# Mutating an antibody against Immunity protein 22

The target is Immunity protein 22 from Janthinobacterium, or possibly one domain of it. The site addressed here brings together helices, strands and loops, and the binder is an antibody Fv, a pair of heavy and light variable domains. All structures and binding effects described here are predictions, and none has been measured.

Target sequence: MGAYGVDGAGRAAKDGEAVSVSDSVPIVHVFVCSGRFASREALQAYLAPTYTEDGDEVPSPFFLETGLTCYEPACFESAMLASPAPLAQLLDGVSYGDSWLAQACADAAAQGVLADTCVCVFAPNQLAHPQRSSLYYVGSYAYAGG

Starting antibody: VH: QVQLQESGPGLVAPSQSLSITCTVSGFSLTSYNMNWVRQPPGKGLEWLGMIQAAGSTSYNSALKSRLSISKDNSKSQVFLKMNSLHTDDTARYYCARQDYNDLEYWGQGTTLTVSS VL: DIVLTQSPASLSASVGETVTITCRASGNAYDRLAWYQQKQGKSPQLLVYSASYLADGVPSRFSGSGSGTQYSLKINSLQPEDFGSYYCQHSGYNSYTFGGGTKLEIK

This is the structural model for those sequences.
Amino acid sequence: MGAYGVDGAGRAAKDGEAVSVSDSVPIVHVFVCSGRFASREALQAYLAPTYTEDGDEVPSPFFLETGLTCYEPACFESAMLASPAPLAQLLDGVSYGDSWLAQACADAAAQGVLADTCVCVFAPNQLAHPQRSSLYYVGSYAYAGG
Amino acid sequence: QVQLQESGPGLVAPSQSLSITCTVSGFSLTSYNMNWVRQPPGKGLEWLGMIQAAGSTSYNSALKSRLSISKDNSKSQVFLKMNSLHTDDTARYYCARQDYNDLEYWGQGTTLTVSS
Amino acid sequence: DIVLTQSPASLSASVGETVTITCRASGNAYDRLAWYQQKQGKSPQLLVYSASYLADGVPSRFSGSGSGTQYSLKINSLQPEDFGSYYCQHSGYNSYTFGGGTKLEIK
């Protein structure tokens, strides 16, 4: 188990707090990287929890890094390309894209992003400290449709 | 007990090449990105480049043509190579482990002097 | 690449004073801004990450703030162990950059 598995407990984090029966606008978190994952299976091993033989859940590296709560795998969307590209190419067809994609792509372009992998984390998933991901955190965006 | 230790030649003539080794213990190089940073005497910190856990590299754009970073995961070693040395390359060279996006653990550094 | 301009380059202060060091980025840094302390003859140590979060073990008299292109490190009630050099650092997509540093000396 790498240091990522325990490291987040000692730092103060600011995040969007969960609000019970919330009227809050749903947020998508956008992460990118390049040259990190050799396969879809490697990406899923980084993102998804595993289970012990006794059925106990083992958090993924992504969970531990970002402080994921309220895990809903159906609300993770990811894309992989053979070679690095602008974010818009990675996010073609992404859920609710009309309401948030333009701003995400502008932010990514301003930061010089050319990536072969993207991960989008939609509500109800909540990340306590997305900025602590070992993936490159592009930002969070309100979206319509939820 | 994370430990990082740089070792290098100490003194090198101009136009020659530098090779510095960072030997690590207490963690696996397959789990962390590693960075190289230098500091000329009496001056500030300058980032040189990084090697990701998976092996891909990024370099300071001003120095990219002269730099190469590699690693040997089984020996727990990270290597910095720099060609065509100038006297301006005289500095203390650090390796650092990246935790998340930040340089949490640093070696003590090793001094390189480029002088004829 | 983002260029970071720190000010002041040097600063003299007494124990118990409050000081502020600034870091200006040439473009939006998206809060990907860290602060490091380096004491004479030692390696740098992380103080603040993501603009405003204290690293483990850093006293609460340190605080980071800012957004966009303007960031600051504030040290309240200086202690003898706080004298040394301070660097801001941007963690960009393909490159990291450091500010030029600020040397904080005892008056």

Numbering runs sequentially along each chain and follows no antibody scheme. Antibody residues are marked heavy or light, and all other residues belong to the target.

At the start, light Y30 rests against helical D107 and Q111, while light Y93 lies over V113, L114 and Y136. Light R32 also meets Y136. Heavy Y100, heavy N101, light Y49 and light S50 gather around Q131 and R132, and heavy A54 touches R36.

## CDR-L3 and CDR-H3

Design 1 combines heavy Y100M with light Y93W, and its predicted affinity is higher than that of the starting antibody. Heavy M100 touches E65 and R132, as the tyrosine did. Light W93 gives up the tyrosine's hydrogen bond to the L114 backbone, but keeps V113, L114 and Y136 as neighbours and extends to V32, C33, S34, G112 and A115. A broad indole ring suits such a largely nonpolar patch, which makes it a plausible source of the gain, although neither mutation is tested alone. Both carry forward into the reference, the best design so far, from which each new design is made and against which it is judged.

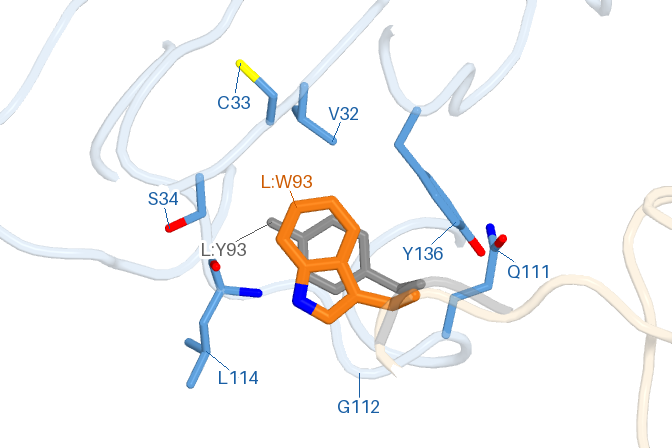
Light Y93W beside target V32, C33, S34, L114 and Y136, with the old side chain in gray, the new one in orange and target residues in blue. Dashes in these pictures mark polar contacts in a single prediction; only those that persist from model to model count as bonds in the text.

Design 2, with light Y30D and light W93S, ranks far lower, and the reference stays. Before the change, light Y30 covers D107, A110 and Q111, and light W93 covers the patch around L114. The mutant cannot be placed reliably on the target, so its contacts are unknown. Removing both rings probably sacrifices buried surface, and aspartate might be repelled by D107, but these effects cannot be separated.

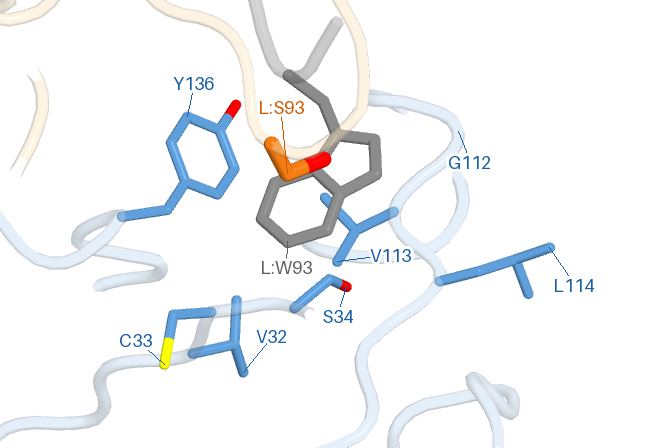
Light W93S with target V32, C33, S34, V113, L114 and Y136.

## CDR-L1, CDR-L2 and the nearby framework

Light Y30R and light Y49W together make design 3 a much poorer predicted binder. Light R30 loses A110 but forms a salt bridge with D107 and hydrogen bonds to Q111 and the V138 backbone. In the framework, light W49 leans on R132 much as the tyrosine did. Elsewhere, heavy M100 gains S134, and light R32 loses its hydrogen bond to Y136. New polar contacts must repay the cost of displacing water, and these may fail to do so, though the bulkier tryptophan could also be responsible. Neither mutation is kept.

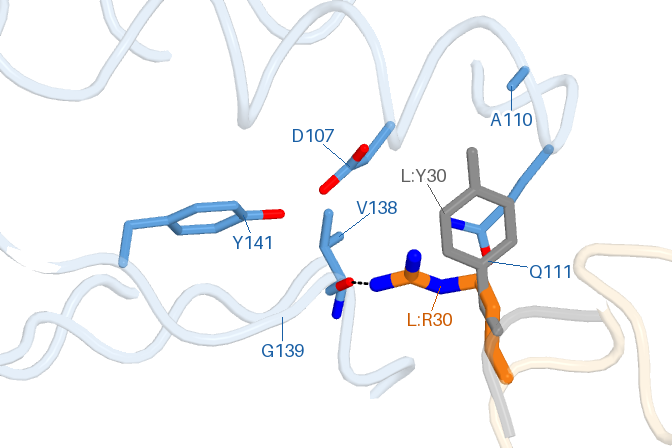
Light Y30R with target D107, A110, Q111 and V138.

Design 4 pairs light R32Q with light Y49N, and the predicted effect is strongly negative. Light R32 both lies against Y136 and hydrogen-bonds to it, whereas the shorter glutamine bonds to the Q131 backbone instead. Light N49 only grazes R132, which heavy M100 also leaves, although light Y53 picks up H129 and R132. Reduced coverage of Y136 and R132 is a reasonable explanation, with each mutation's share unknown. The pair is dropped.

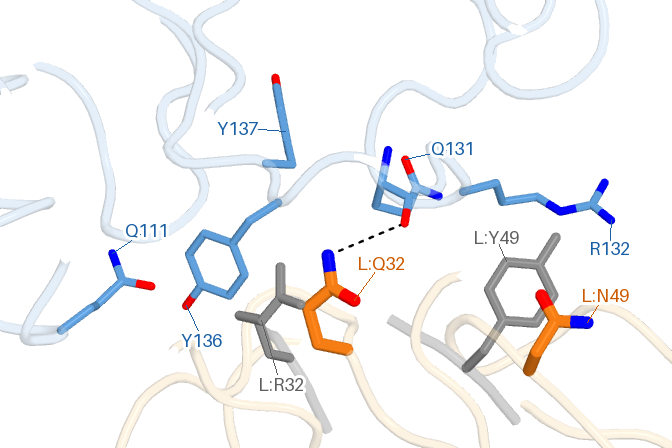
Light R32Q and light Y49N with target Q131, R132, Y136 and Y137.

With light Y53H, design 5 ranks about level with the reference. The CDR-L2 tyrosine makes only glancing contact with Q131, while histidine forms a hydrogen bond to it. That bond may simply replace one with water, for little net benefit. The reference retains light Y53.

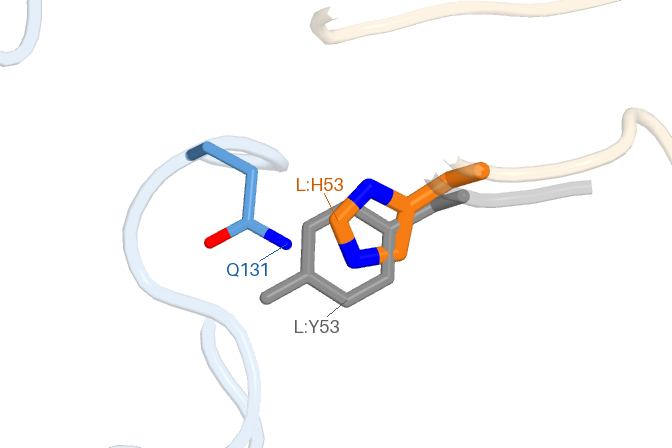
Light Y53H next to target Q131.

Design 6 carries light Y30N alone, and predicted affinity is much lower. Where the ring lay against D107, A110 and Q111, asparagine merely brushes Q111, Q131, Y137 and V138. Other contacts rearrange: heavy M100 trades R132 for S134, light Y53 reaches R132, and light D31 replaces light S50 against Q131. This single mutation shows that light position 30 matters in its own right, probably because its ring seats CDR-L1 on the helix. The tyrosine stays.

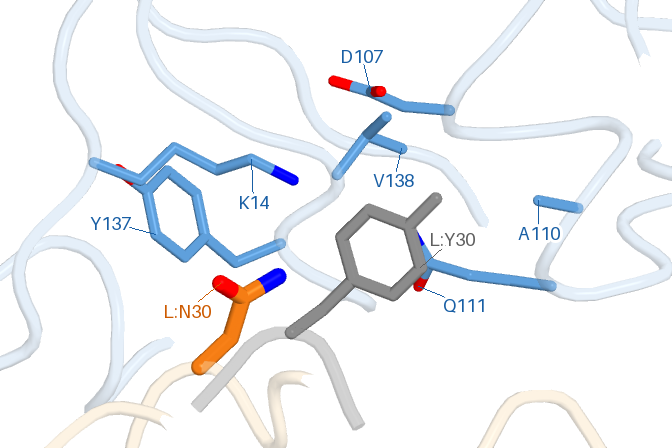
Light Y30N with target D107, A110, Q111, Y137 and V138.

Design 7 puts serine there, light Y30S, and ranks lower than the reference. The antibody shifts on the target, and serine exchanges the tyrosine's helix contacts for contact with Y137 and a hydrogen bond to the V138 backbone. Light N28 now hydrogen-bonds to D107 and, through its backbone, to Q111. Heavy M100 gains S134 but loses E65 and R132, and heavy N101 loses its bond to the S133 backbone. The new pose apparently compensates only in part for the missing ring, and the mutation is discarded.

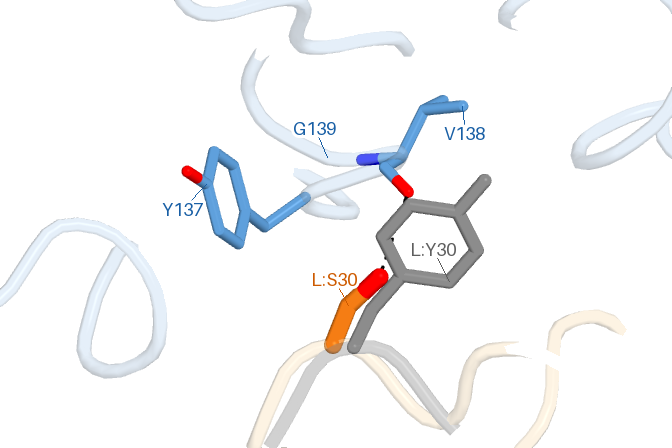
Light Y30S with target Y137, V138 and G139, the old binder superimposed on the new pose.

## Around target R36, S134 and Y136

Heavy A53R, in design 8, has a positive predicted effect. The CDR-H2 alanine has no consistent partner, whereas arginine reaches R36 and lies against it. This brings like charges close together, which is normally unfavorable. Arginines can nevertheless stack their flat guanidinium groups, so the added packing may outweigh the repulsion. Heavy R53 joins the reference.

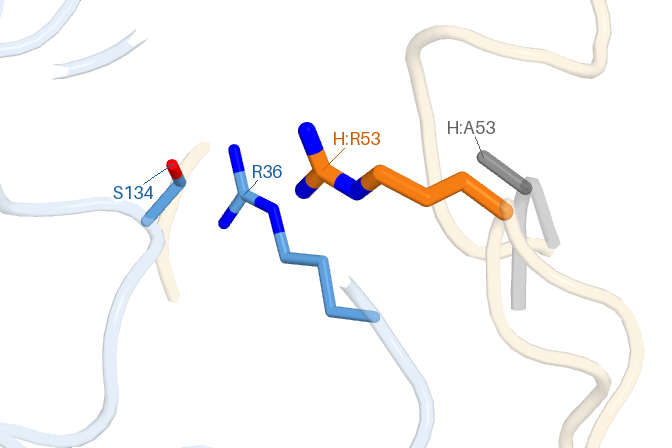
Heavy A53R with target R36 and S134.

Design 9 introduces light R32K, leaving predicted affinity essentially unchanged. Lysine still rests on Y136, but its hydrogen bond goes to the Y137 backbone instead of Y136. Heavy A54 gains G35, light S50 bonds to the Q131 backbone, and light Y53 leaves Q131 to bond with H129, while heavy M100 loses R132. Either long, positive side chain seems able to cover Y136. The reference keeps arginine.

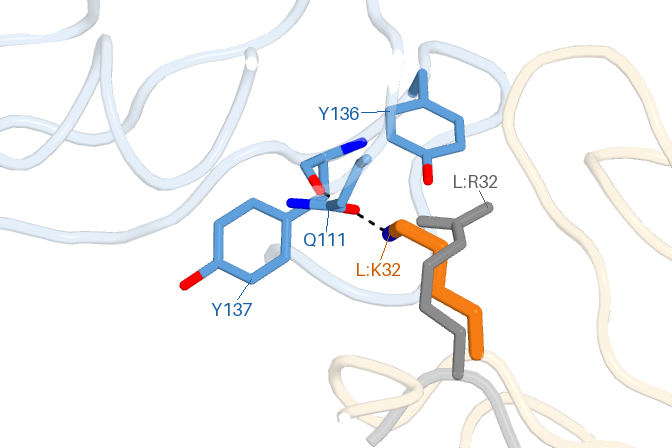
Light R32K with target Q111, Y136 and Y137.

Heavy M100P makes design 10 a better predicted binder. In the current reference, this CDR-H3 methionine touches R132, S133 and S134. Proline touches the same residues, and light Y49 loses a hydrogen bond to R132, so the contacts do not explain the gain. One possibility is that proline, whose ring restricts the backbone, holds the loop in a suitable shape. This design becomes the reference.

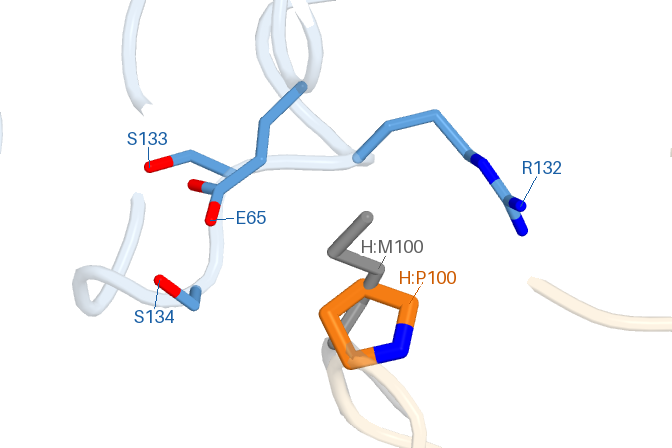
Heavy M100P with target E65, R132, S133 and S134.

## The target helix and loop from D107 to L114

Design 11, light N94Y, ranks about the same as the reference. The CDR-L3 asparagine has no lasting contact with the target, while tyrosine lies against G112 and hydrogen-bonds to its backbone. Neighbouring light W93 loses G112, however, so the gain and loss may cancel. The mutation is not carried forward.

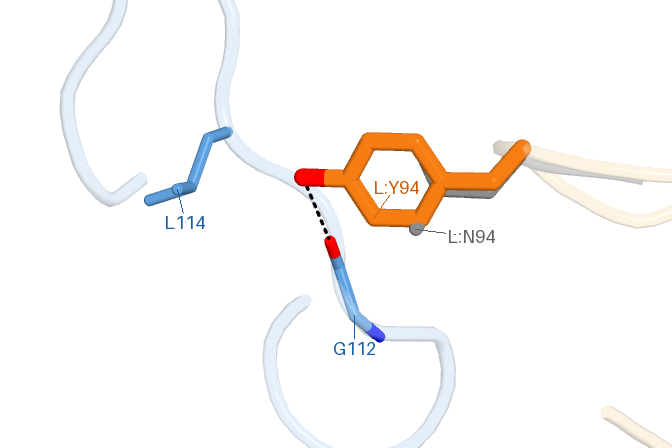
Light N94Y with target G112 and L114.

For light Y30P, in design 12, the predicted effect is large and negative. The reference tyrosine now hydrogen-bonds to D107 as well as covering D107, A110 and Q111, but proline maintains no target contact. The losses spread: light R32 gives up its bond to Y136, light S50 leaves Q131, and heavy P100 leaves R132. As with asparagine and serine, the missing ring is a likely cause, and proline may also distort this loop. The reference is unchanged.

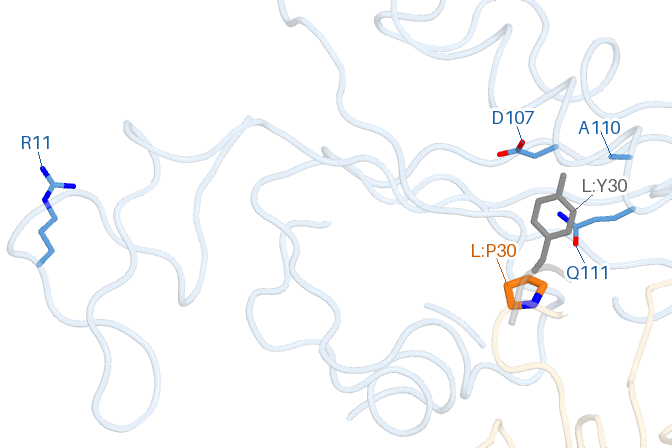
Light Y30P with target D107, A110 and Q111.

## CDR-H3 and CDR-H2

Design 13 carries heavy N101R and ranks far lower. Asparagine's hydrogen bond to the S133 backbone disappears, and arginine settles against Q131 instead. A short amide appears to match the distance to that backbone in a way the long, charged side chain does not. Heavy N101 is retained.

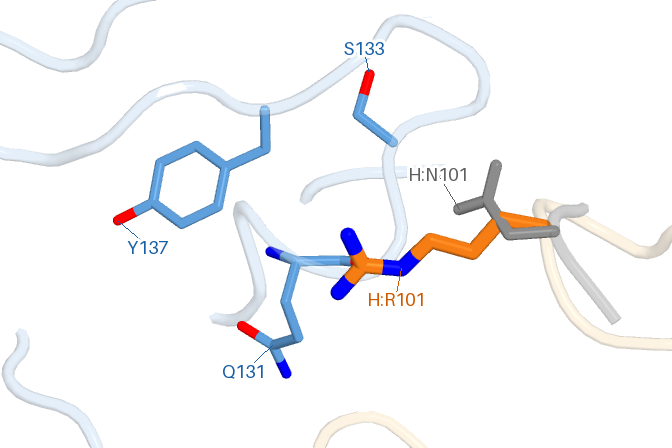
Heavy N101R with target Q131, S133 and Y137.

With heavy A54D and light N94G, design 14 is a poorer predicted binder. Heavy A54 touches R36, but aspartate contacts G35 instead and forms no salt bridge, despite the opposite charge nearby. Light position 94 has no regular partner before or after. Lost packing on R36 or extra flexibility from glycine could each contribute, and neither mutation is kept.

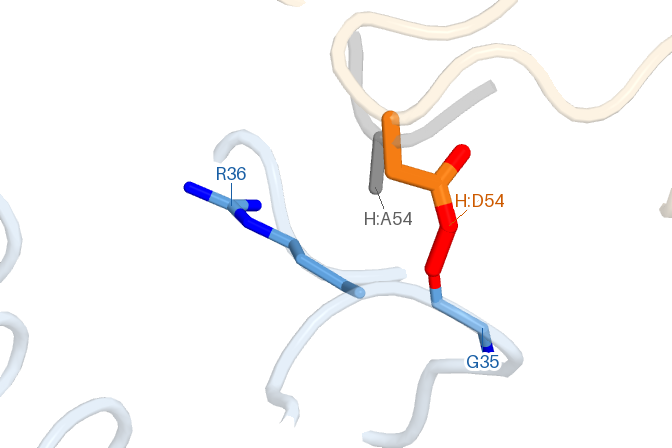
Heavy A54D with target G35 and R36.

## The interface as a whole

Design 10 is the best overall and ranks far higher than the starting antibody, with a confidently predicted interface. Relative to the start, it carries heavy A53R, heavy Y100P and light Y93W.

Final antibody: VH: QVQLQESGPGLVAPSQSLSITCTVSGFSLTSYNMNWVRQPPGKGLEWLGMIQRAGSTSYNSALKSRLSISKDNSKSQVFLKMNSLHTDDTARYYCARQDPNDLEYWGQGTTLTVSS VL: DIVLTQSPASLSASVGETVTITCRASGNAYDRLAWYQQKQGKSPQLLVYSASYLADGVPSRFSGSGSGTQYSLKINSLQPEDFGSYYCQHSGWNSYTFGGGTKLEIK

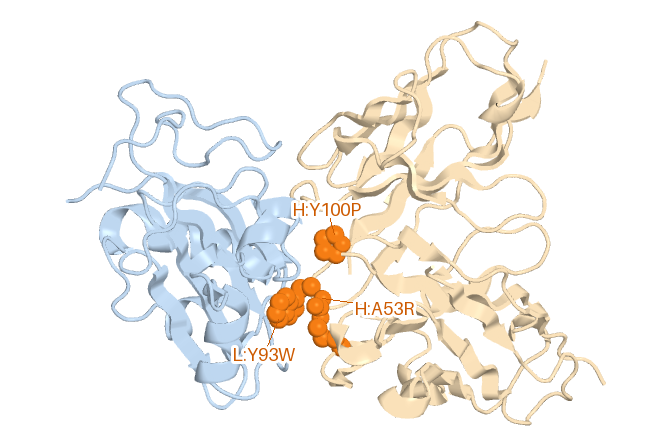
The final complex, with the target in pale blue, the antibody in pale orange and side chains that differ from the start as orange spheres.

On the light chain, the predictions favor aromatic anchors: tyrosine at position 30 against target D107, A110 and Q111, and tryptophan at position 93 across the patch around target V32, L114 and Y136. The tyrosine has the firmer evidence, since the tryptophan is only ever changed alongside another residue. Light position 32 accepts arginine or lysine against Y136, and light Y49 supplies packing on R132, though its contribution is not isolated.

On the heavy chain, they favor arginine at position 53 and, less certainly, alanine at 54, both against target R36. Heavy position 100 does best with proline beside target R132 to S134, and heavy 101 with asparagine bonded to the S133 backbone.

The predictions argue against small residues or proline at light 30, arginine at heavy 101, and shortening light 32 and 49 together. Extra hydrogen bonds from light 53 or 94 bring no clear predicted benefit, so preserving broad packing and the existing backbone bond appears to matter more than adding polar contacts.